The target is a Gcp-like domain-containing protein from Candidatus Magasanikbacteria, possibly a single domain of the full protein. The site is a largely helical surface bordered by loops. The structures and binding effects described here may be plausible, but all are computed, not measured.

Target: MYIAIDTGENERIVFRFFSGKDWQRFEYPYQNEDALLVGLNELLKQHQAKLADITGLAVRVGKGRFTATRVAITMANTLAFALRIPVISYTESSPANLEKRLSETPSGQYAQAEYSAPASIGKK

Starting binder, a 66-residue minibinder: MYPYELDKRETEDKIRLSILYEIEDENGNTKYFLAVVERNKKTGDVELIGLRSVKKEDAEKLLKKQ

Here is the predicted structure of the unmutated complex.
Amino acid sequence: MYIAIDTGENERIVFRFFSGKDWQRFEYPYQNEDALLVGLNELLKQHQAKLADITGLAVRVGKGRFTATRVAITMANTLAFALRIPVISYTESSPANLEKRLSETPSGQYAQAEYSAPASIGKK
Amino acid sequence: MYPYELDKRETEDKIRLSILYEIEDENGNTKYFLAVVERNKKTGDVELIGLRSVKKEDAEKLLKKQ
């Protein structure tokens, strides 16, 4: 399944997940950064899934608090590394087309906060 | 958001990886987060054991141990 993480609102984390048909929405209260890990685990539990069942991750950037977004990126990149799955960033409020982007993204690339180095510098 | 691989421990059944992330907040202050993940080599199961903030002083000590 694919999971998209949206920390664009201060009061809640919006998770979205895709199991082959449609994106479904799951909200979890955001009190602190622990809510990202706890909320993800609750989503997986409610759908009888494990972390290993995740095949791609997306993290919304460019909205909401910098710290919450960066912790979400940290969690997603760590999981992508451990699971050997793709991870991407996106700016849109809707998860439309993320499943296509994820299916086309190789593993080993990682999401970054807002700005990379100038255009002449790639990853690393 | 710069990842530092601090430690990798491998047994017959499991790999445990500790990664320290360096992140800047909206005010330009540096924050550190420690992620610990463990993978079961036999089942492919992954567990995110911890994700927590780390004080700058402690993060610097962890980096110097490398």

Each trial mutates the baseline, the best design so far. The first baseline is the starting binder, which the model cannot place reliably on the target.

## Trial 1

Q: I23V, E24A, R39M and L51G alter binder strand residues with no known contacts. What do smaller or uncharged side chains do here?

A: The variant is predicted to bind worse and is dropped. Its placement is also uncertain, so contacts cannot explain why.

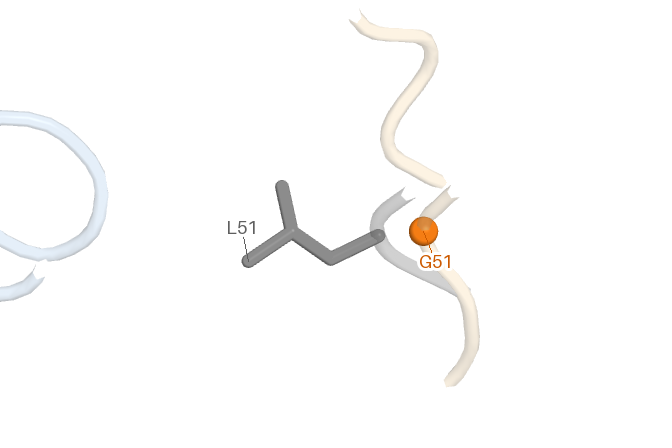
L51G, with the old binder laid onto the new pose and no target residue near enough to draw; close-ups show old side chains gray, new ones orange and target residues blue. Throughout, dashed lines are the polar contacts of just the one model drawn; the text counts only contacts that most of the models share.

## Trial 2

Q: E26M, in a loop, and D45Y and V46I, in the fourth strand, make the unplaced binder more hydrophobic. What follows?

A: Predicted affinity falls. No reliable binding mode emerges, and the baseline stays.

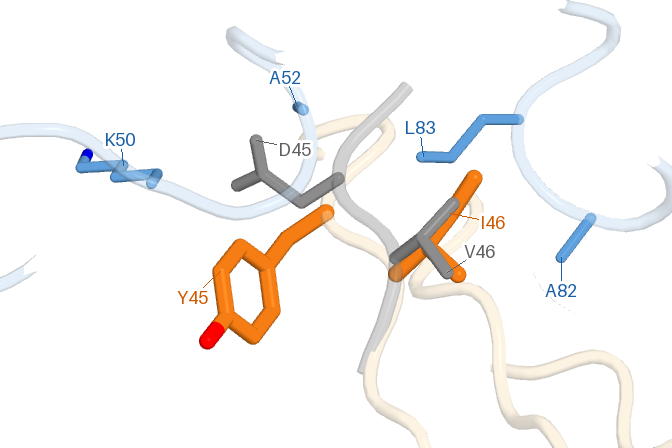
V46I and D45Y with target Lys50, Ala52, Ala82 and Leu83.

## Trial 3

Q: E24Y removes an acid from the second strand, while L51D adds one to the fourth. How does the pair fare?

A: It is less likely to bind, by the model, and is discarded. There are still no dependable contacts to interpret.

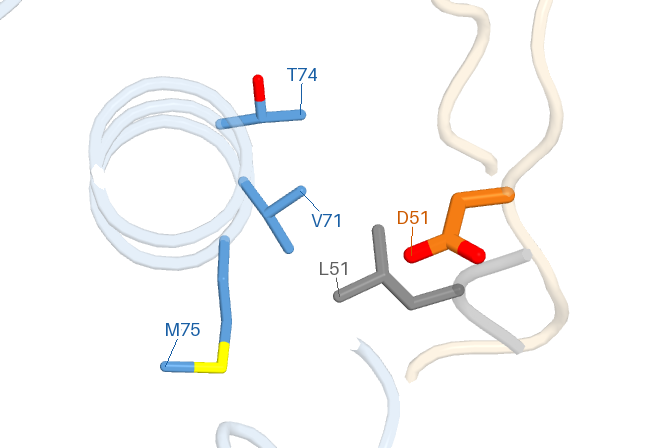
L51D with target Val71, Thr74 and Met75.

## Trial 4

Q: E26K reverses a loop charge, and A35T enlarges a third-strand side chain. What is the effect?

A: This binder is predicted to bind more weakly. It too lacks a clear position, and the baseline stands.

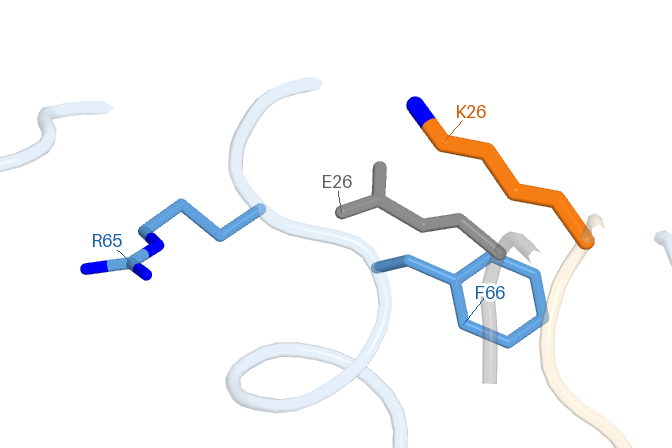
E26K with target Arg65 and Phe66.

## Trial 5

Q: E24M, D45R and L51Q replace two acids and a leucine in the strands. What happens?

A: Predicted affinity falls, with no settled interface to suggest a cause. None is kept.

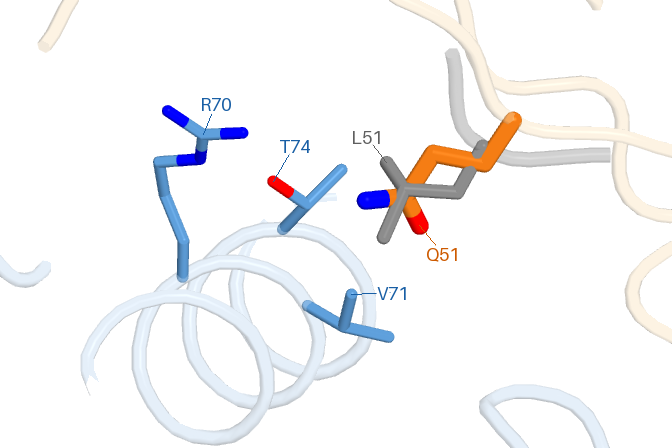
L51Q, with the old binder laid onto the new pose, beside target Arg70, Val71 and Thr74.

## Trial 6

Q: I19L reshapes a second-strand side chain, while K31E reverses a charge and F33Y adds a hydroxyl in the third strand. What comes of them?

A: The design is predicted to bind far better, takes a definite position and becomes the baseline. Binder Glu31 forms a salt bridge with target Arg70. Binder Tyr33 hydrogen-bonds to that arginine and packs against it and target Val71 and Thr74, while binder Leu19 grazes target Thr78. Complementing Arg70, which the old lysine might repel, is a likely reason, though no mutation is tested alone.

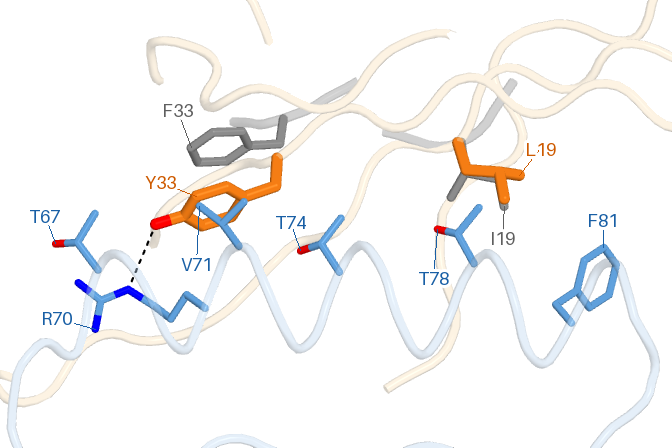
F33Y and I19L with target Thr67, Arg70, Val71, Thr74, Thr78 and Phe81.

## Trial 7

Q: Binder Glu24 makes a backbone hydrogen bond to target Tyr115, and Glu26 pairs with target Arg70 while lying against Phe66 and Tyr115. Binder Ala35 rests on target Thr78, and Arg52 brushes target Glu33. What do E24K, E26F, A35K and R52I do?

A: Predicted affinity falls steeply, so the baseline stays. The binder no longer docks reliably. Phenylalanine cannot replace the salt bridge, and a lysine may crowd target Thr78, but the causes cannot be separated.

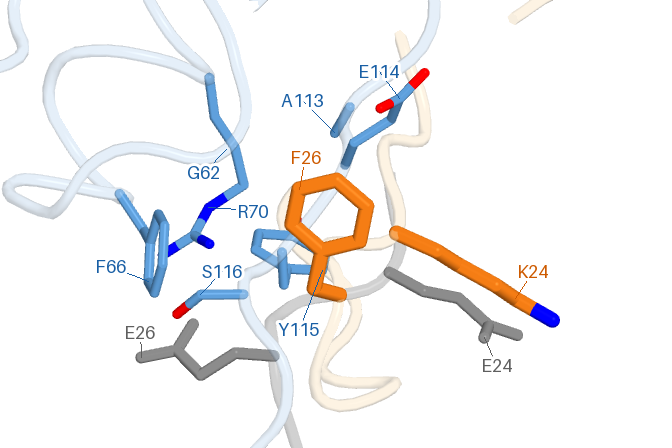
E26F and E24K, laid onto the earlier design's pose, with target residues including Phe66, Arg70 and Tyr115.

## Trial 8

Q: E24L changes the residue whose backbone bonds to target Tyr115. G44F and R52H change residues that only skim target Ala52 and Glu33, respectively. What results?

A: The variant is predicted to bind worse and is set aside. Binder Leu24 keeps the bond, His52 remains marginal, and Phe44 finds no lasting partner. These contacts say little about the decline.

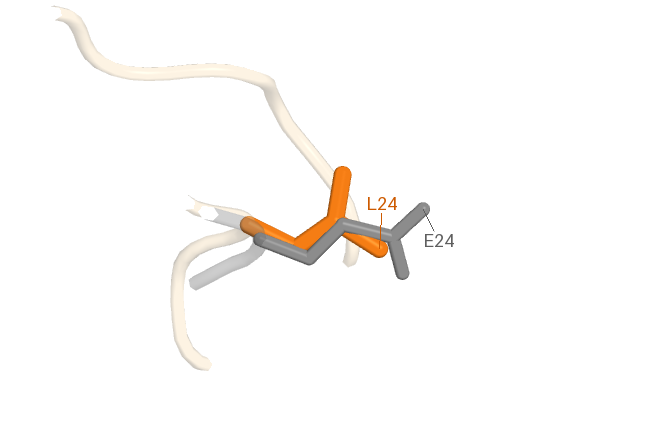
E24L, with no target residue near enough to draw.

## Trial 9

Q: Binder Tyr2 lies against target Tyr110, and Leu17 against target Phe81. How do the more polar Y2K and L17T fare?

A: The design is predicted to bind more tightly and is the new baseline. Both new residues keep those partners. Binder Leu19 now packs against target Thr78 and Phe81, and Arg39 hydrogen-bonds to the backbone of target Ala82, although some packing on Val71 and Met75 disappears. The smaller threonine may let the sheet settle closer to Phe81.

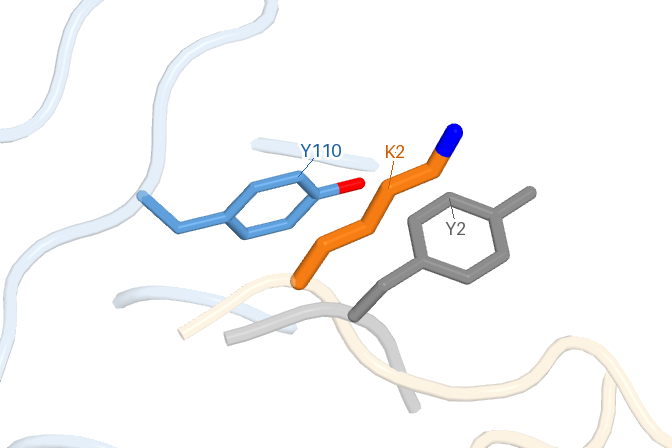
Y2K with target Tyr110.

## Trial 10

Q: Binder Val37 sits on target Thr78 and Ala82, Glu47 grazes target Leu51, and Leu48 meets target Leu37. What do V37H, E47V and L48I bring?

A: Predicted affinity is about unchanged, and the baseline stays. Binder Ile48 adds target Thr78 and Leu79, Val47 remains peripheral, and Asp45 pairs with target Lys50. Binder His37 trades target Thr78 for Phe81, which binder Thr17 loses. Gains and losses may cancel.

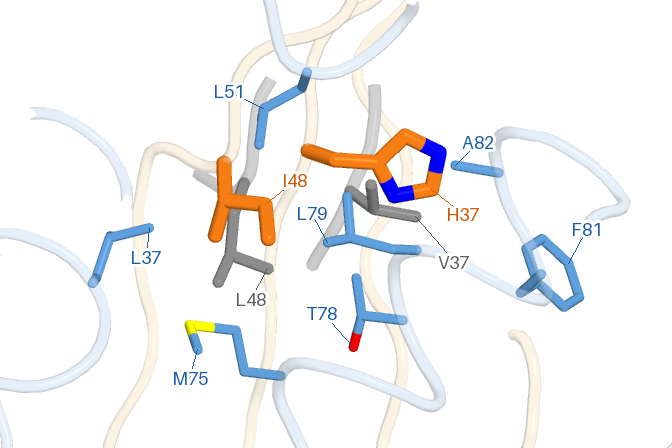
L48I and V37H with target residues including Leu37, Thr78, Leu79, Phe81 and Ala82.

## Trial 11

Q: Binder Tyr33 hydrogen-bonds to target Arg70 and covers it and Thr74. Binder Asp25 skims target Arg70 and Tyr115, Asp45 skims Lys50 and Ala52, and Val46 contacts Ala82 and Leu83. What follows D25Y, Y33L, D45E and V46I?

A: The variant is predicted to bind much more weakly and is dropped. Binder Tyr25 packs against target Phe66 and Arg70, Glu45 pairs with target Lys50, and Ile46 keeps its partners. However, binder Leu33 leaves Arg70, Glu26 loses its salt bridge, and Glu24 loses its backbone bond. Disruption around target Arg70 and Tyr115 probably outweighs the additions.

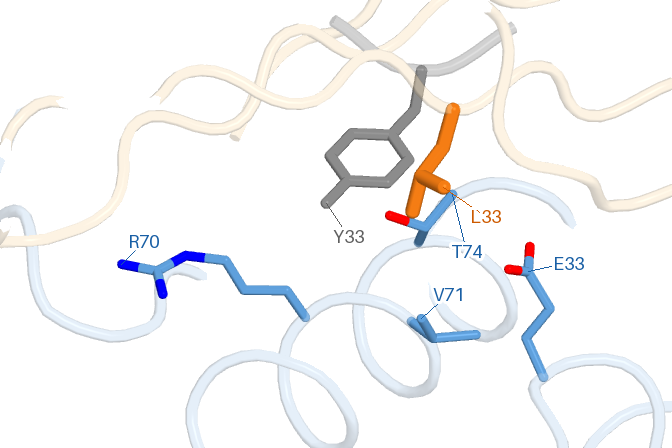
Y33L with target Glu33, Arg70, Val71 and Thr74.

## Trial 12

Q: Binder Leu19 contacts target Thr78 and Phe81, Glu31 and Tyr33 hold target Arg70, and Leu48 meets target Leu37. What do L19R, E31R, Y33F and L48I do?

A: This binder is far less likely to bind, by the model, and is discarded. Its placement becomes uncertain. The new arginines are plausible causes: one would face target Arg70, and the other brings charge to a hydrophobic contact.

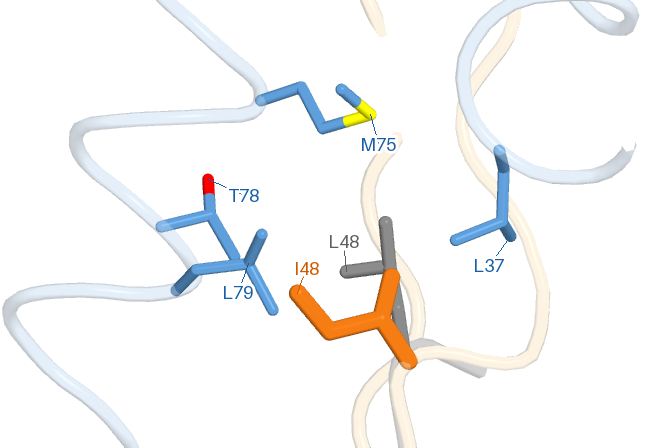
L48I with target Leu37, Met75, Thr78 and Leu79.

## Trial 13

Q: D25G removes a side chain at the fringe of target Arg70 and Tyr115, and E31D shortens an acid paired with Arg70. What is the outcome?

A: Predicted affinity falls, and the baseline holds. Binder Gly25 and Asp31 scarcely reach the arginine, and Glu26 also loses its salt bridge. Aspartate may be too short, while glycine may loosen the adjoining loop.

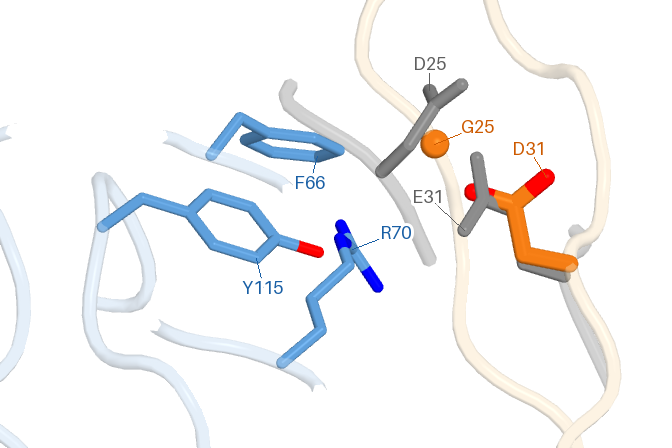
E31D and D25G with target Phe66, Arg70 and Tyr115.

## Trial 14

Q: Binder Pro3 contacts target Tyr110, Ala35 target Thr78, and Leu48 target Leu37, while helical Lys65 has no steady partner. How do P3M, A35G, L48I and K65N fare?

A: The design is predicted to bind better, and all four carry forward. Binder Met3 spans target Phe81 and Tyr110, and Ile48 reaches target Leu37, Thr78 and Leu79. Binder Gly35 makes only slight contact and Asn65 none that lasts. Packing on target Val71 returns, and binder Met1 gains a backbone bond to target Gln112, though binder Lys2 leaves Tyr110 and Arg39 loses its bond. Broader hydrophobic contact probably helps, but L48I also appears in trial 10 without a net gain.

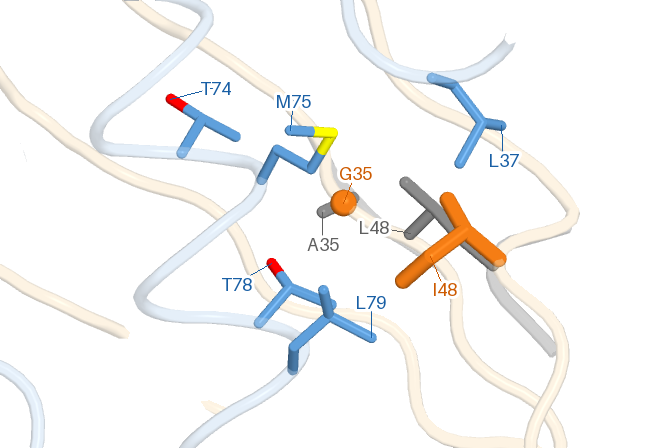
L48I and A35G with target Leu37, Thr74, Met75, Thr78 and Leu79.

## Trial 15

Q: Binder Leu19 touches target Thr78 and Phe81, Glu24 bonds to target Tyr115, and Tyr4 and Gly50 have no steady partners. What do Y4H, L19I, E24P and G50E change?

A: The variant is predicted to bind about as well, and is not adopted. Binder Ile19 retains only Phe81, some nearby packing fades, and His4 and Glu50 stay unengaged. Binder Pro24 keeps the backbone bond, presumably through its carbonyl, since proline has no amide hydrogen.

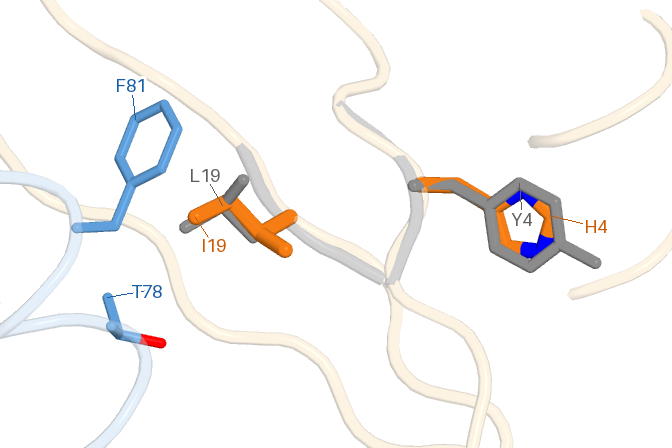
L19I and Y4H with target Thr78 and Phe81.

## Trial 16

Q: Binder Glu26 pairs with target Arg70 and contacts Phe66 and Tyr115. Binder Glu5 grazes target Phe81, Asp25 grazes Arg70 and Tyr115, and Val46 meets Ala82 and Leu83. What comes of E5N, D25F, E26D and V46I?

A: Predicted affinity falls, so none is kept. Binder Phe25 packs against target Arg70, Tyr115 and Pro118, Ile46 swaps target Ala82 for Leu51, and Asn5 stays marginal. Binder Asp26 retains only Tyr115. As in trial 13, a shorter acid misses its salt bridge, which may explain the decline.

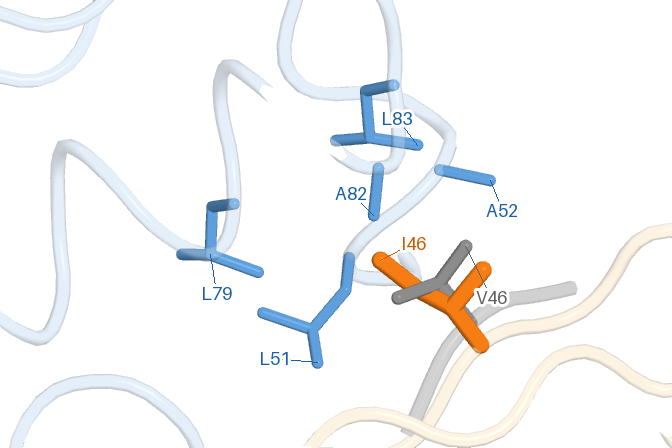
V46I with target Leu51, Ala52, Leu79, Ala82 and Leu83.

## Trial 17

Q: Binder Arg39 just brushes target Ala82, as Glu47 does target Leu51. What is the effect of R39A and E47D?

A: Predicted affinity hardly moves, and the baseline stays. Binder Ala39 has no steady contact, Asp47 remains at the rim, and Val46 slips off target Ala82. Both mutated side chains appear to contribute little.

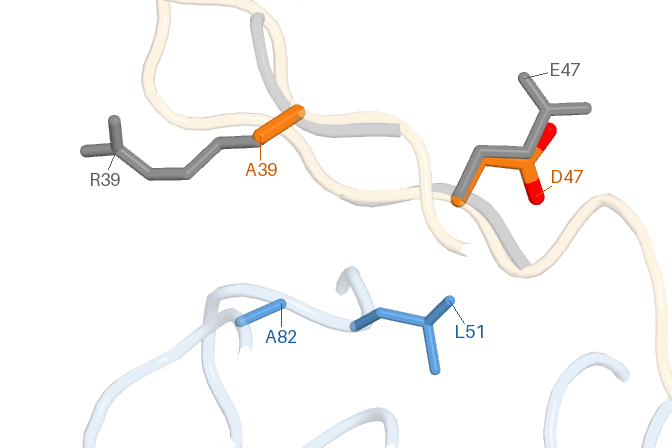
E47D and R39A with target Leu51 and Ala82.

## Trial 18

Q: Binder Met3 contacts target Phe81 and Tyr110, Thr17 contacts Phe81, Tyr33 hydrogen-bonds to target Arg70, and helical Glu57 has no steady partner. What do M3R, T17V, Y33F and E57A do?

A: The variant is predicted to bind more weakly and is dropped. Packing at the mutated positions survives, and binder Arg3 adds a hydrogen bond to target Tyr110. But binder Phe33 cannot hydrogen-bond to Arg70, and Met1 leaves target Gln112. Either loss could matter. The binder stays docked with Y33F, which points further toward the arginines in trial 12.

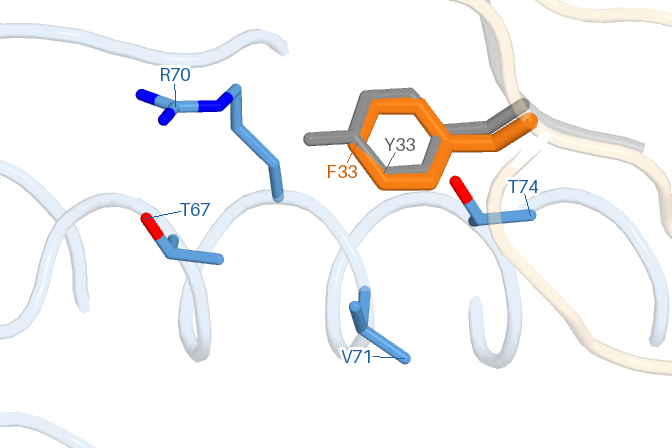
Y33F with target Thr67, Arg70, Val71 and Thr74.

## What the target wants

The best design comes from trial 14 and combines Y2K, P3M, L17T, I19L, K31E, F33Y, A35G, L48I and K65N. It is predicted to bind far better than the start, with a confidently modelled interface.

Final binder: MKMYELDKRETEDKIRTSLLYEIEDENGNTEYYLGVVERNKKTGDVEIIGLRSVKKEDAEKLLKNQ

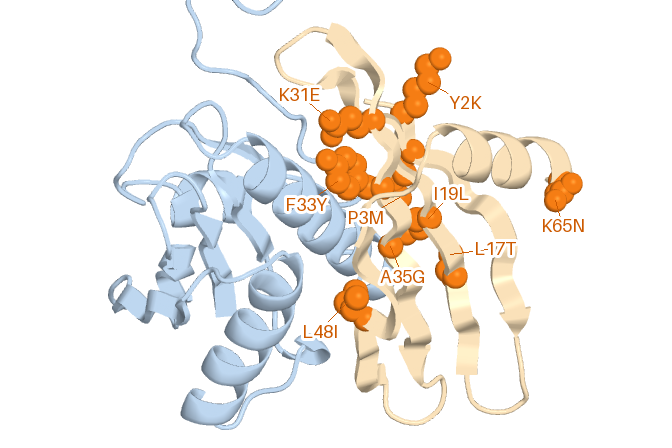
The final complex, with the target pale blue, the binder pale orange and side chains that differ from the start as orange spheres.

The predictions favor surrounding target Arg70 with glutamates at binder positions 26 and 31 and a tyrosine at 33, which offers both a ring and a hydroxyl.

Along the target's helical surface, they favor mostly hydrophobic side chains: binder Met3 and Leu19 at Phe81, Val37 and Val46 at Ala82, Ile48 at Leu37, Thr78 and Leu79, and Leu51 at Val71, Thr74 and Met75. Binder Tyr21, never mutated, packs against target Thr74 and Asn77 and hydrogen-bonds to Thr78. Small residues fit at binder positions 17 and 35. At the edges, binder Asp45 pairs with target Lys50, and backbone bonds from binder positions 1 and 24 reach target Gln112 and Tyr115.

With the caution that every trial combines mutations, the predictions argue against shortening or removing the acids facing Arg70, replacing binder Tyr33, or putting long, positive side chains at binder positions 19, 31 or 35.